Reading substitutions in a minibinder against CmtR

The starting design is a 69-residue minibinder that lays a helix and the edge of a sheet against CmtR, a cadmium- and lead-sensing transcriptional regulator from Micrococcales. Every structure and outcome here is computed, and no binding has been measured.

Target sequence: MLTIASRLDVMNRLGRALADSTRSRIILTLLDHPAYPAELARDLDLTRPNVSNHLACLRDCGIVVSEPEGRRTRYEIADSHLAQALTTLVDATLAVDEDAPCIDPACSLPGCDAAGEGA

Starting binder sequence: SYEFELEGLKAKLEKRDGNYYADITVTDDKGKTRSVTYYLRNSENMSEETAEIALFLLAAIFRYRFLNQ

A model of the two together, with the target as the first chain:
Amino acid sequence: MLTIASRLDVMNRLGRALADSTRSRIILTLLDHPAYPAELARDLDLTRPNVSNHLACLRDCGIVVSEPEGRRTRYEIADSHLAQALTTLVDATLAVDEDAPCIDPACSLPGCDAAGEGA
Amino acid sequence: SYEFELEGLKAKLEKRDGNYYADITVTDDKGKTRSVTYYLRNSENMSEETAEIALFLLAAIFRYRFLNQ
Repeated sequence: MLTIASRLDVMNRLGRALADSTRSRIILTLLDHPAYPAELARDLDLTRPNVSNHLACLRDCGIVVSEPEGRRTRYEIADSHLAQALTTLVDATLAVDEDAPCIDPACSLPGCDAAGEGA
Repeated sequence: SYEFELEGLKAKLEKRDGNYYADITVTDDKGKTRSVTYYLRNSENMSEETAEIALFLLAAIFRYRFLNQ
């Protein structure tokens, strides 16, 4: 069983992993189909070592799994429920609570300005 | 409704009008608090398990951004 500090560390690592734009692009590709590092490097215009480092980070955080296929390694999202949840995150829309501050600094709408007046 | 709490993080999942909403509140080590609500579009047929995973992921991302920006 992980300690409270250990669980917070996992949460920090997961948030950092998902906040990266390159890893987000890799995740979007894997949501569509399993992929190989060479394919990802080509599609994202990155080097193979760079892609491999990103994939290792995602694997270490439990987002992706890998399976050897001869000389290649196939990567995919680790679980179908996780894949559906990640897809939902892409479609998530900020809804403003009347008691919550606006987190979009460029927003000037009344609901954003007045912290949760969005109806 | 599902919710969980870690030190400085409160996350709640609630279904309204057939879709899930994710309420997330983070408090930093100086006591500053920030809250957000996300609407999970097209979640009417989403299993509770999937919605709970989405809540966890959203909470992790929001917390990271708040604590590091």

The binder's helix, from E49 to Y64, rests on two helical stretches of the target, R7 to A19 and H81 to D91. The binder's fourth strand runs beside a target loop, with binder T37 and Y39 making backbone hydrogen bonds to target A95 and T93. Binder F4 and L6, on the first strand, cover target R7, L8 and M11.

Each trial makes one or more substitutions in the binder and is compared with the reference, the best design so far.

Problem 1. Evaluate L6F with R63M: is the predicted binder better, worse or equivalent?

Solution. Worse. In the reference, binder L6 rests on target R7 and L8, and binder R63 hydrogen-bonds to target N12. Methionine cannot replace that bond, and phenylalanine needs more room than leucine. The variant has no reliable placement on the target, and either change could be responsible.

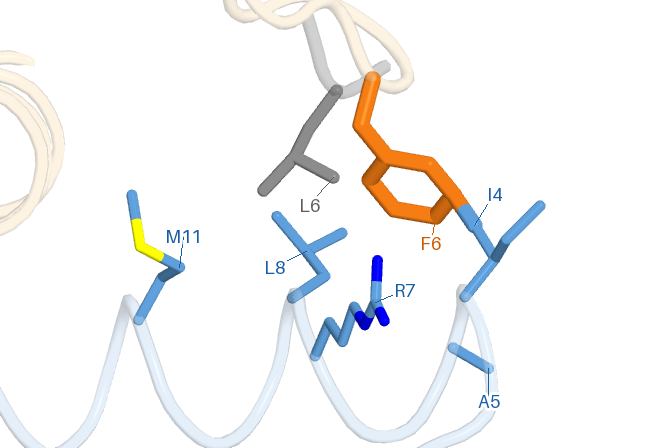
Binder L6F near target R7, L8 and M11, with the old side chain gray, the new one orange and target residues blue. Each close-up shows one of several predicted models, with close polar atoms joined by dashes; the description keeps to bonds found in a majority of the models.

Problem 2. Is the modelled interaction likely to be reinforced by A60L?

Solution. No, it is likely much undermined. Binder A60 sits on the helix against target M11 and L14. Leucine alone leaves the complex without a dependable arrangement, suggesting that this spot has too little room for it.

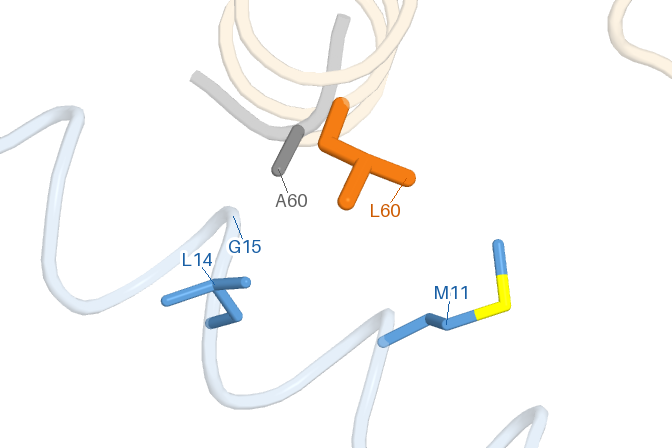
Binder A60L near target M11, L14 and G15.

Problem 3. Which direction does predicted affinity move with V36T and A60I?

Solution. Sharply downward, and the binding mode becomes uncertain. Threonine puts a hydroxyl where binder V36, on the fourth strand, touches the nonpolar target L94. Isoleucine probably crowds target M11 and L14 as leucine seems to, though the two effects cannot be separated.

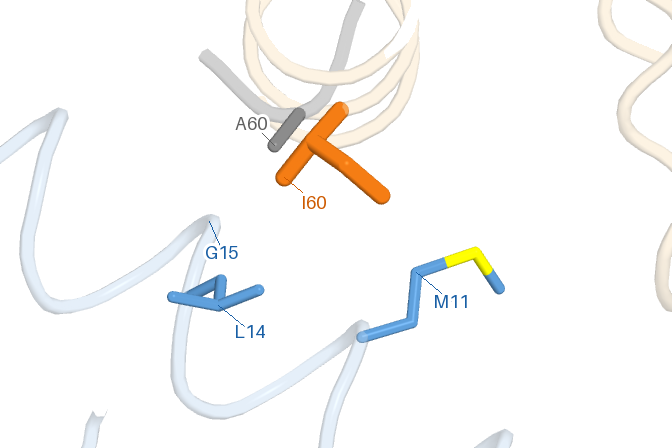
Binder A60I near target M11, L14 and G15.

Problem 4. What is the predicted binding outcome of Y39F with T50I?

Solution. An improvement, and this design becomes the reference. Binder F39 keeps the backbone bond to target T93, which needs no side-chain hydroxyl. On the helix, binder I50 retains target Q84 and A85 and also reaches H81. Binder E49 gains a hydrogen bond to target H81, binder A54 meets target T88, and binder I61 picks up target L89 as binder L57 loses it. Fuller nonpolar packing at position 50 is a plausible cause, but neither substitution is tested alone.

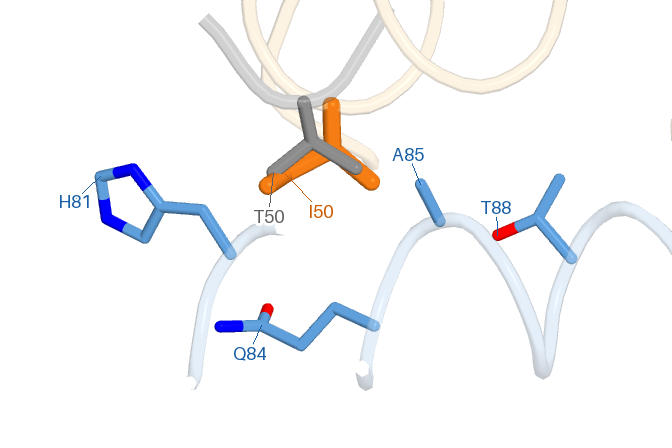
Binder T50I near target H81, Q84, A85 and T88.

Problem 5. Briefly: R41M with L57Q, and predicted binding?

Solution. The pair impairs it severely, and no trustworthy complex emerges. Binder L57 lies mid-helix among target L14, L18, A85 and L86, where a polar amide would probably lack partners. Methionine also removes the positive charge of binder R41, a loop residue beside the acidic target D91.

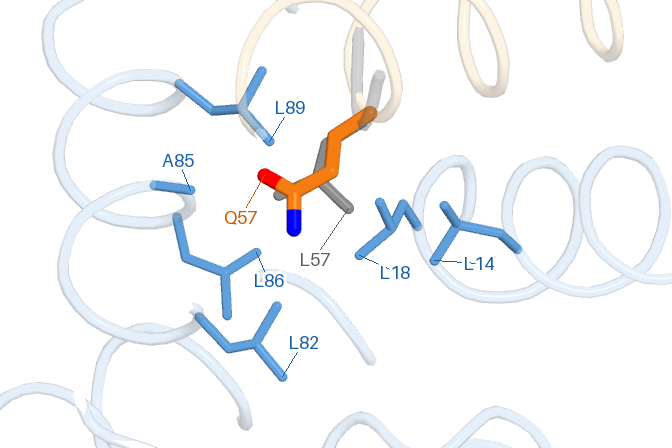
Binder L57Q near target L14, L18, A85 and L86.

Problem 6. Is E5I with A60F likely to strengthen binding in the model?

Solution. No, it probably weakens it greatly, and the binder's position becomes unclear. Binder E5, on the first strand, has no lasting target contact to lose. That makes the likelier cause the phenyl ring forced into alanine's place against target M11 and L14.

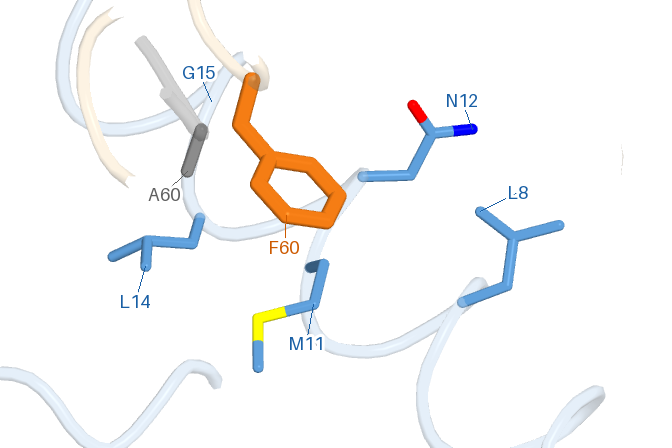
Binder A60F near target M11, L14 and G15.

Problem 7. Evaluate L57P: is the predicted binder better, worse or equivalent?

Solution. Far worse, with no credible docking. Proline lacks the backbone NH that a helix needs, and it is too short to replace leucine against target L14, L18, A85 and L86. It probably harms both the helix and the packing.

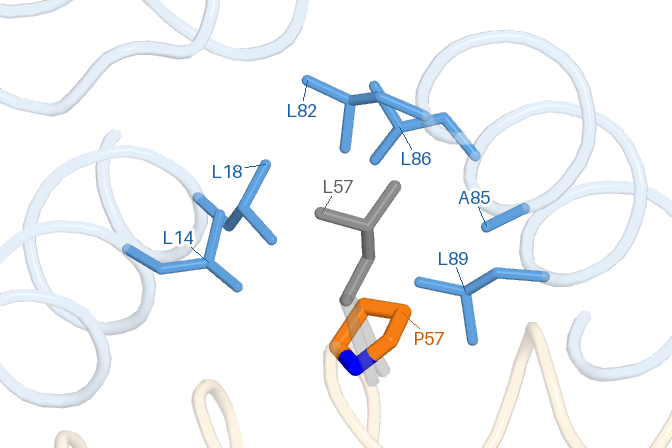
Binder L57P near target L14, L18, A85 and L86.

Problem 8. Is the modelled interaction likely to be reinforced by L9Y with A60Y?

Solution. No, it is likely badly undermined. In the reference, binder L9, on the second strand, and binder A60 both touch target M11. With tyrosines there, the model finds no convincing fit. This agrees with crowding at position 60 but says little about position 9 alone.

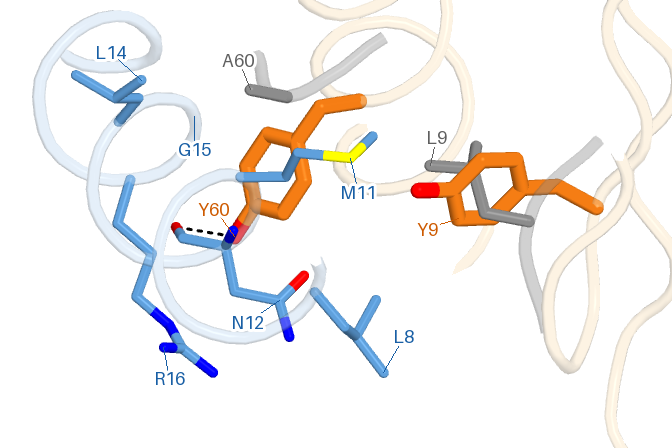
Binder A60Y and L9Y near target L8, M11, N12 and L14.

Problem 9. Which direction does predicted affinity move with L57W?

Solution. Steeply downward, with no well-defined complex. Tryptophan is hydrophobic, but its rigid double ring is probably too large for the space leucine fills among target L14, L18, A85 and L86.

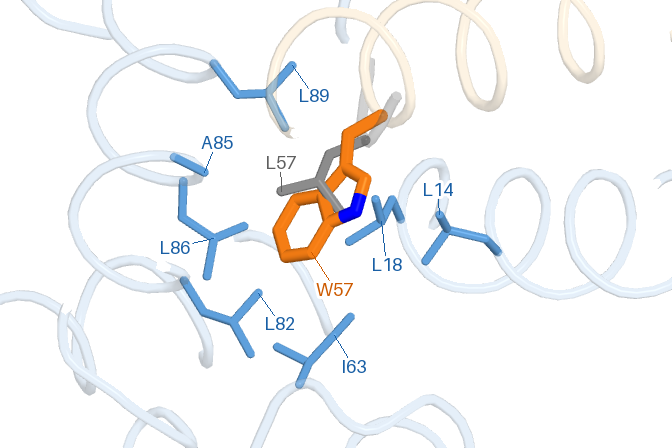
Binder L57W near target L14, L18, A85 and L86.

Problem 10. What is the predicted binding outcome of E5S with R63D?

Solution. A large reduction. Binder position 5 stays off the target with either side chain. On the helix, binder D63 loses arginine's hydrogen bond to target N12 and makes no stable contact instead. Shortening this side chain and reversing its charge is the more likely cause.

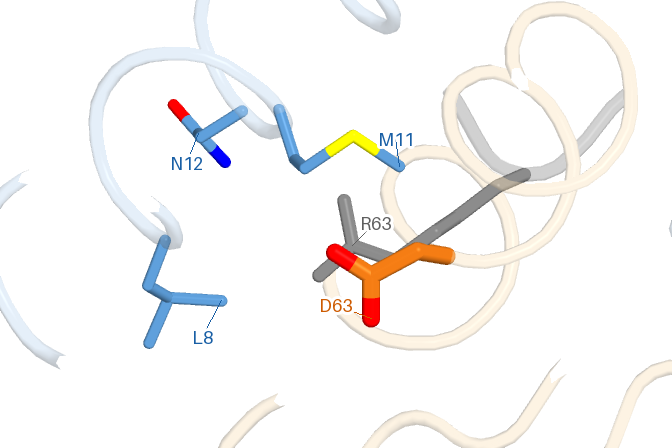
Binder R63D near target L8, M11 and N12.

Problem 11. Briefly: L57F with R65V, and predicted binding?

Solution. The pair impairs it. Binder F57 keeps leucine's partners and adds target L82, while binder L58 gains target A92, but binder I53 loses target H81. Late in the helix, binder V65 just grazes target A19, where arginine has no regular contact. The ring may shift the helix, though valine could also contribute. Added contacts need not mean a better fit.

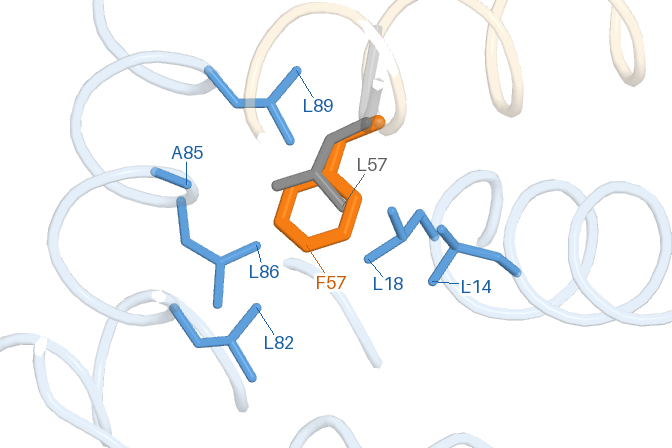
Binder L57F near target L14, L18, L82, A85 and L86.

Problem 12. Is E3S with R65E likely to strengthen binding in the model?

Solution. Yes, likely, and both substitutions enter the reference. Binder position 3, on the first strand, has no persistent target contact before or after. Binder E65 only brushes target A19, and binder L57 regains target L89. These small changes do not clearly explain the gain or assign it to either substitution.

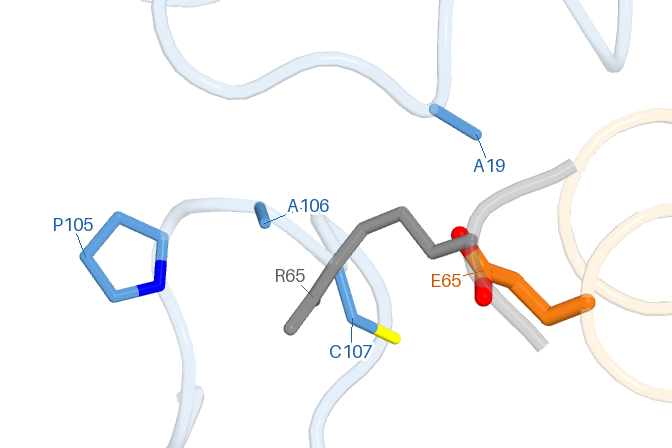
Binder R65E near target A19, P105, A106 and C107.

Problem 13. Evaluate R41L with L57I: is the predicted binder better, worse or equivalent?

Solution. Worse. Binder R41 touches target D91 and T93 in this reference, and leucine keeps only D91. Binder I57 holds target L86 and L89 and gains L14, but gives up L18 and A85. Binder A54 also loses target T88. Isoleucine branches nearer the backbone and may fit less well, although the loop change could share the cost.

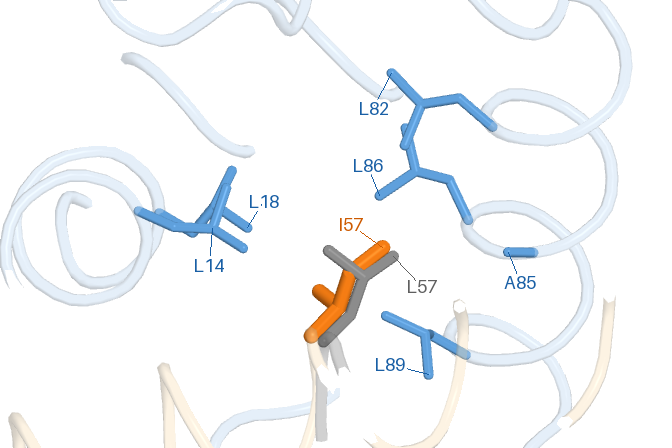
Binder L57I near target L14, L18, A85, L86 and L89.

Problem 14. Is the modelled interaction likely to be reinforced by R41K?

Solution. No, it is likely left as is, and the reference keeps arginine. Binder K41 preserves a positive charge beside target D91 but lets go of target T93, while binder L6 loses target R7. Those lost contacts appear to matter little.

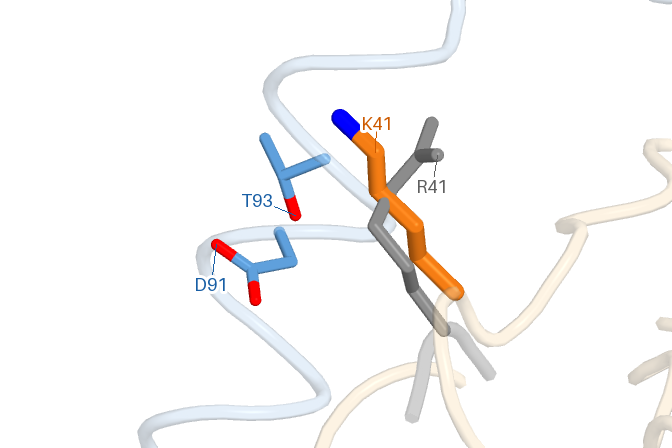
Binder R41K near target D91 and T93.

Problem 15. Which direction does predicted affinity move with A60S?

Solution. Nowhere much, so alanine stays. Binder S60 touches target M11 and L14 just as alanine does. Since serine is tolerated and every bulky replacement fares badly, size seems to matter more here than polarity.

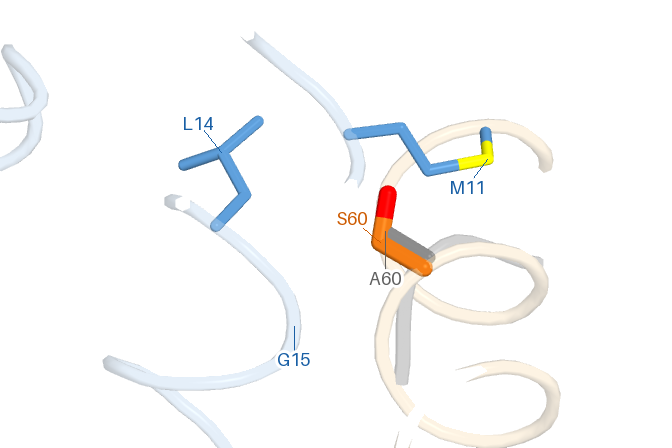
Binder A60S near target M11, L14 and G15.

Problem 16. What is the predicted binding outcome of Y38M with I53V?

Solution. A large reduction. On the fourth strand, binder M38 keeps target L94 and adds A92. On the helix, the shorter binder V53 keeps target A85 but loses H81. Binder F39 gains packing with target T93 and binder L57 with target L82, while binder I61 loses target L89. Thinner helix packing or the missing aromatic ring may matter, but these mixed changes hardly explain so large a drop.

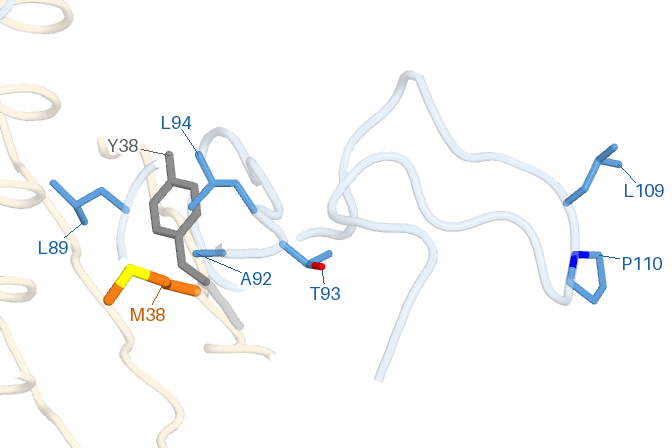
Binder Y38M near target L89, A92, T93 and L94.

Problem 17. Briefly: I50L with A54S, and predicted binding?

Solution. The pair impairs it heavily. Binder L50 keeps target Q84 and A85 but misses H81. Binder A54 sits snugly on target A85 and T88, whereas serine only skims them and L89. Together, the altered branching and new hydroxyl probably loosen the seam between the helices.

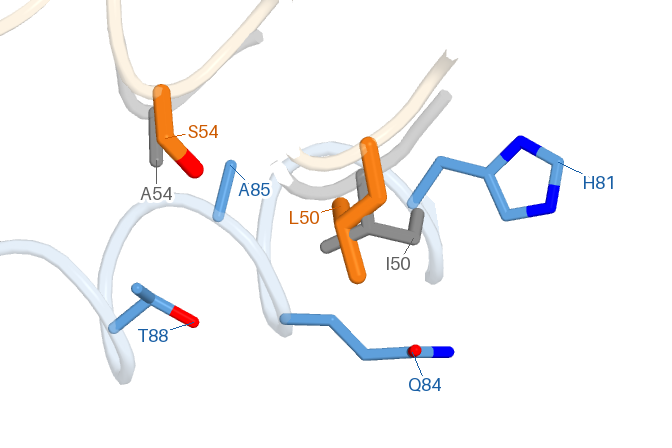
Binder I50L and A54S near target H81, Q84, A85 and T88.

Problem 18. Is L9A with R63Q likely to strengthen binding in the model?

Solution. No, it probably weakens it greatly. Binder A9 scarcely reaches target M11, which leucine packs against. Binder R63 lies on target M11 and hydrogen-bonds to N12, while glutamine makes only glancing contact with them. Both shorter side chains withdraw from the same patch, so both may contribute.

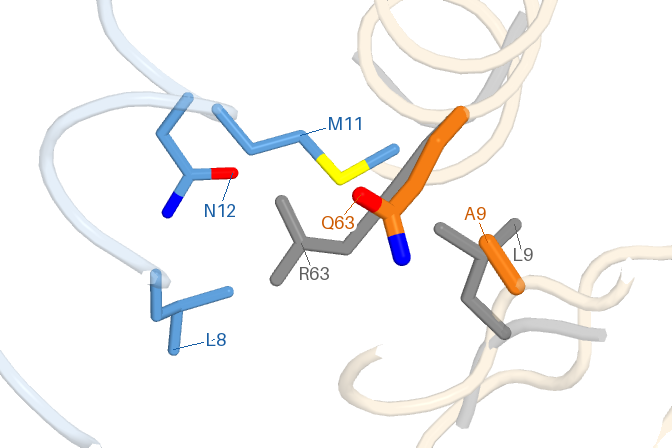
Binder R63Q and L9A near target L8, M11 and N12.

Problem 19. Evaluate S47P: is the predicted binder better, worse or equivalent?

Solution. Better, and proline is carried forward. Binder position 47 lies in the loop just before the helix and makes no sustained target contact with either residue. Contacts therefore do not explain the gain, though proline may stiffen the loop and help position the helix.

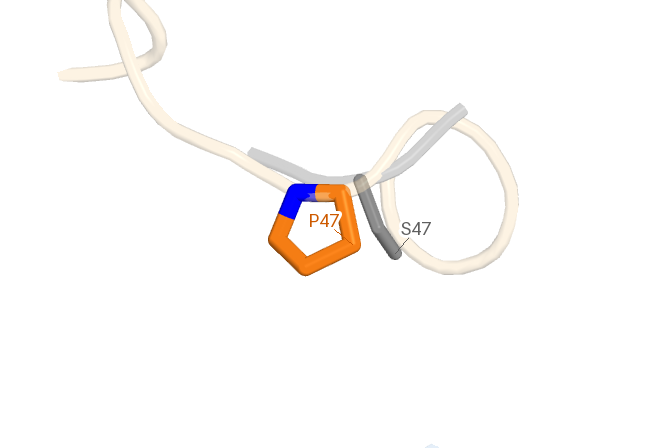
Binder S47P, with no target residue close enough to be drawn.

The best design overall comes from trial 19 and carries E3S, Y39F, S47P, T50I and R65E. It is predicted to bind far better than the start, and its interface is modelled with confidence.

Final binder sequence: SYSFELEGLKAKLEKRDGNYYADITVTDDKGKTRSVTYFLRNSENMPEEIAEIALFLLAAIFRYEFLNQ

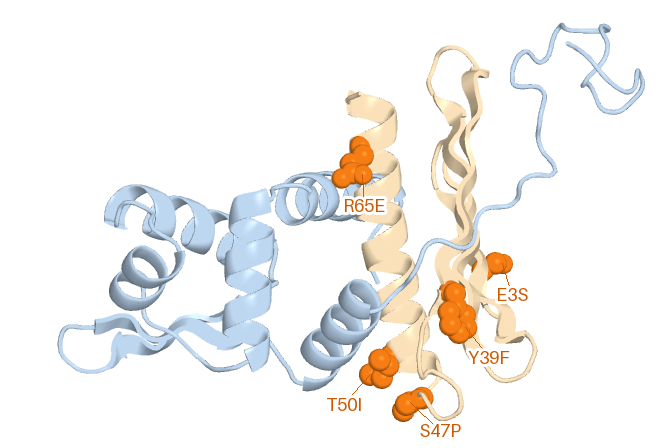
The final complex, with the target pale blue, the binder pale orange and side chains that differ from the start as orange spheres.

Against CmtR, the predictions favor a closely fitted, largely nonpolar helix face. Binder position 57 does best as leucine, among target L18, A85, L86 and L89, with binder L58 and I61 packing alongside. Position 60 needs a small side chain, alanine or serine, against target M11 and L14. Paired substitutions also point to isoleucine at binder positions 50 and 53 and alanine at 54, facing target H81, A85 and T88.

Around that core, the favored designs keep binder R63 bonded to target N12, binder L6 and L9 on target M11, and binder Y38 on target L94. The backbone bonds from binder positions 37 and 39 to the target loop persist. Arginine or lysine serves at binder position 41, and proline helps at 47, away from the target.

The predictions argue against bulk at binder position 60 and proline or tryptophan at 57. With less certainty, because other substitutions accompany them, they also disfavor glutamine, phenylalanine or isoleucine at 57 and giving up the arginine at 63.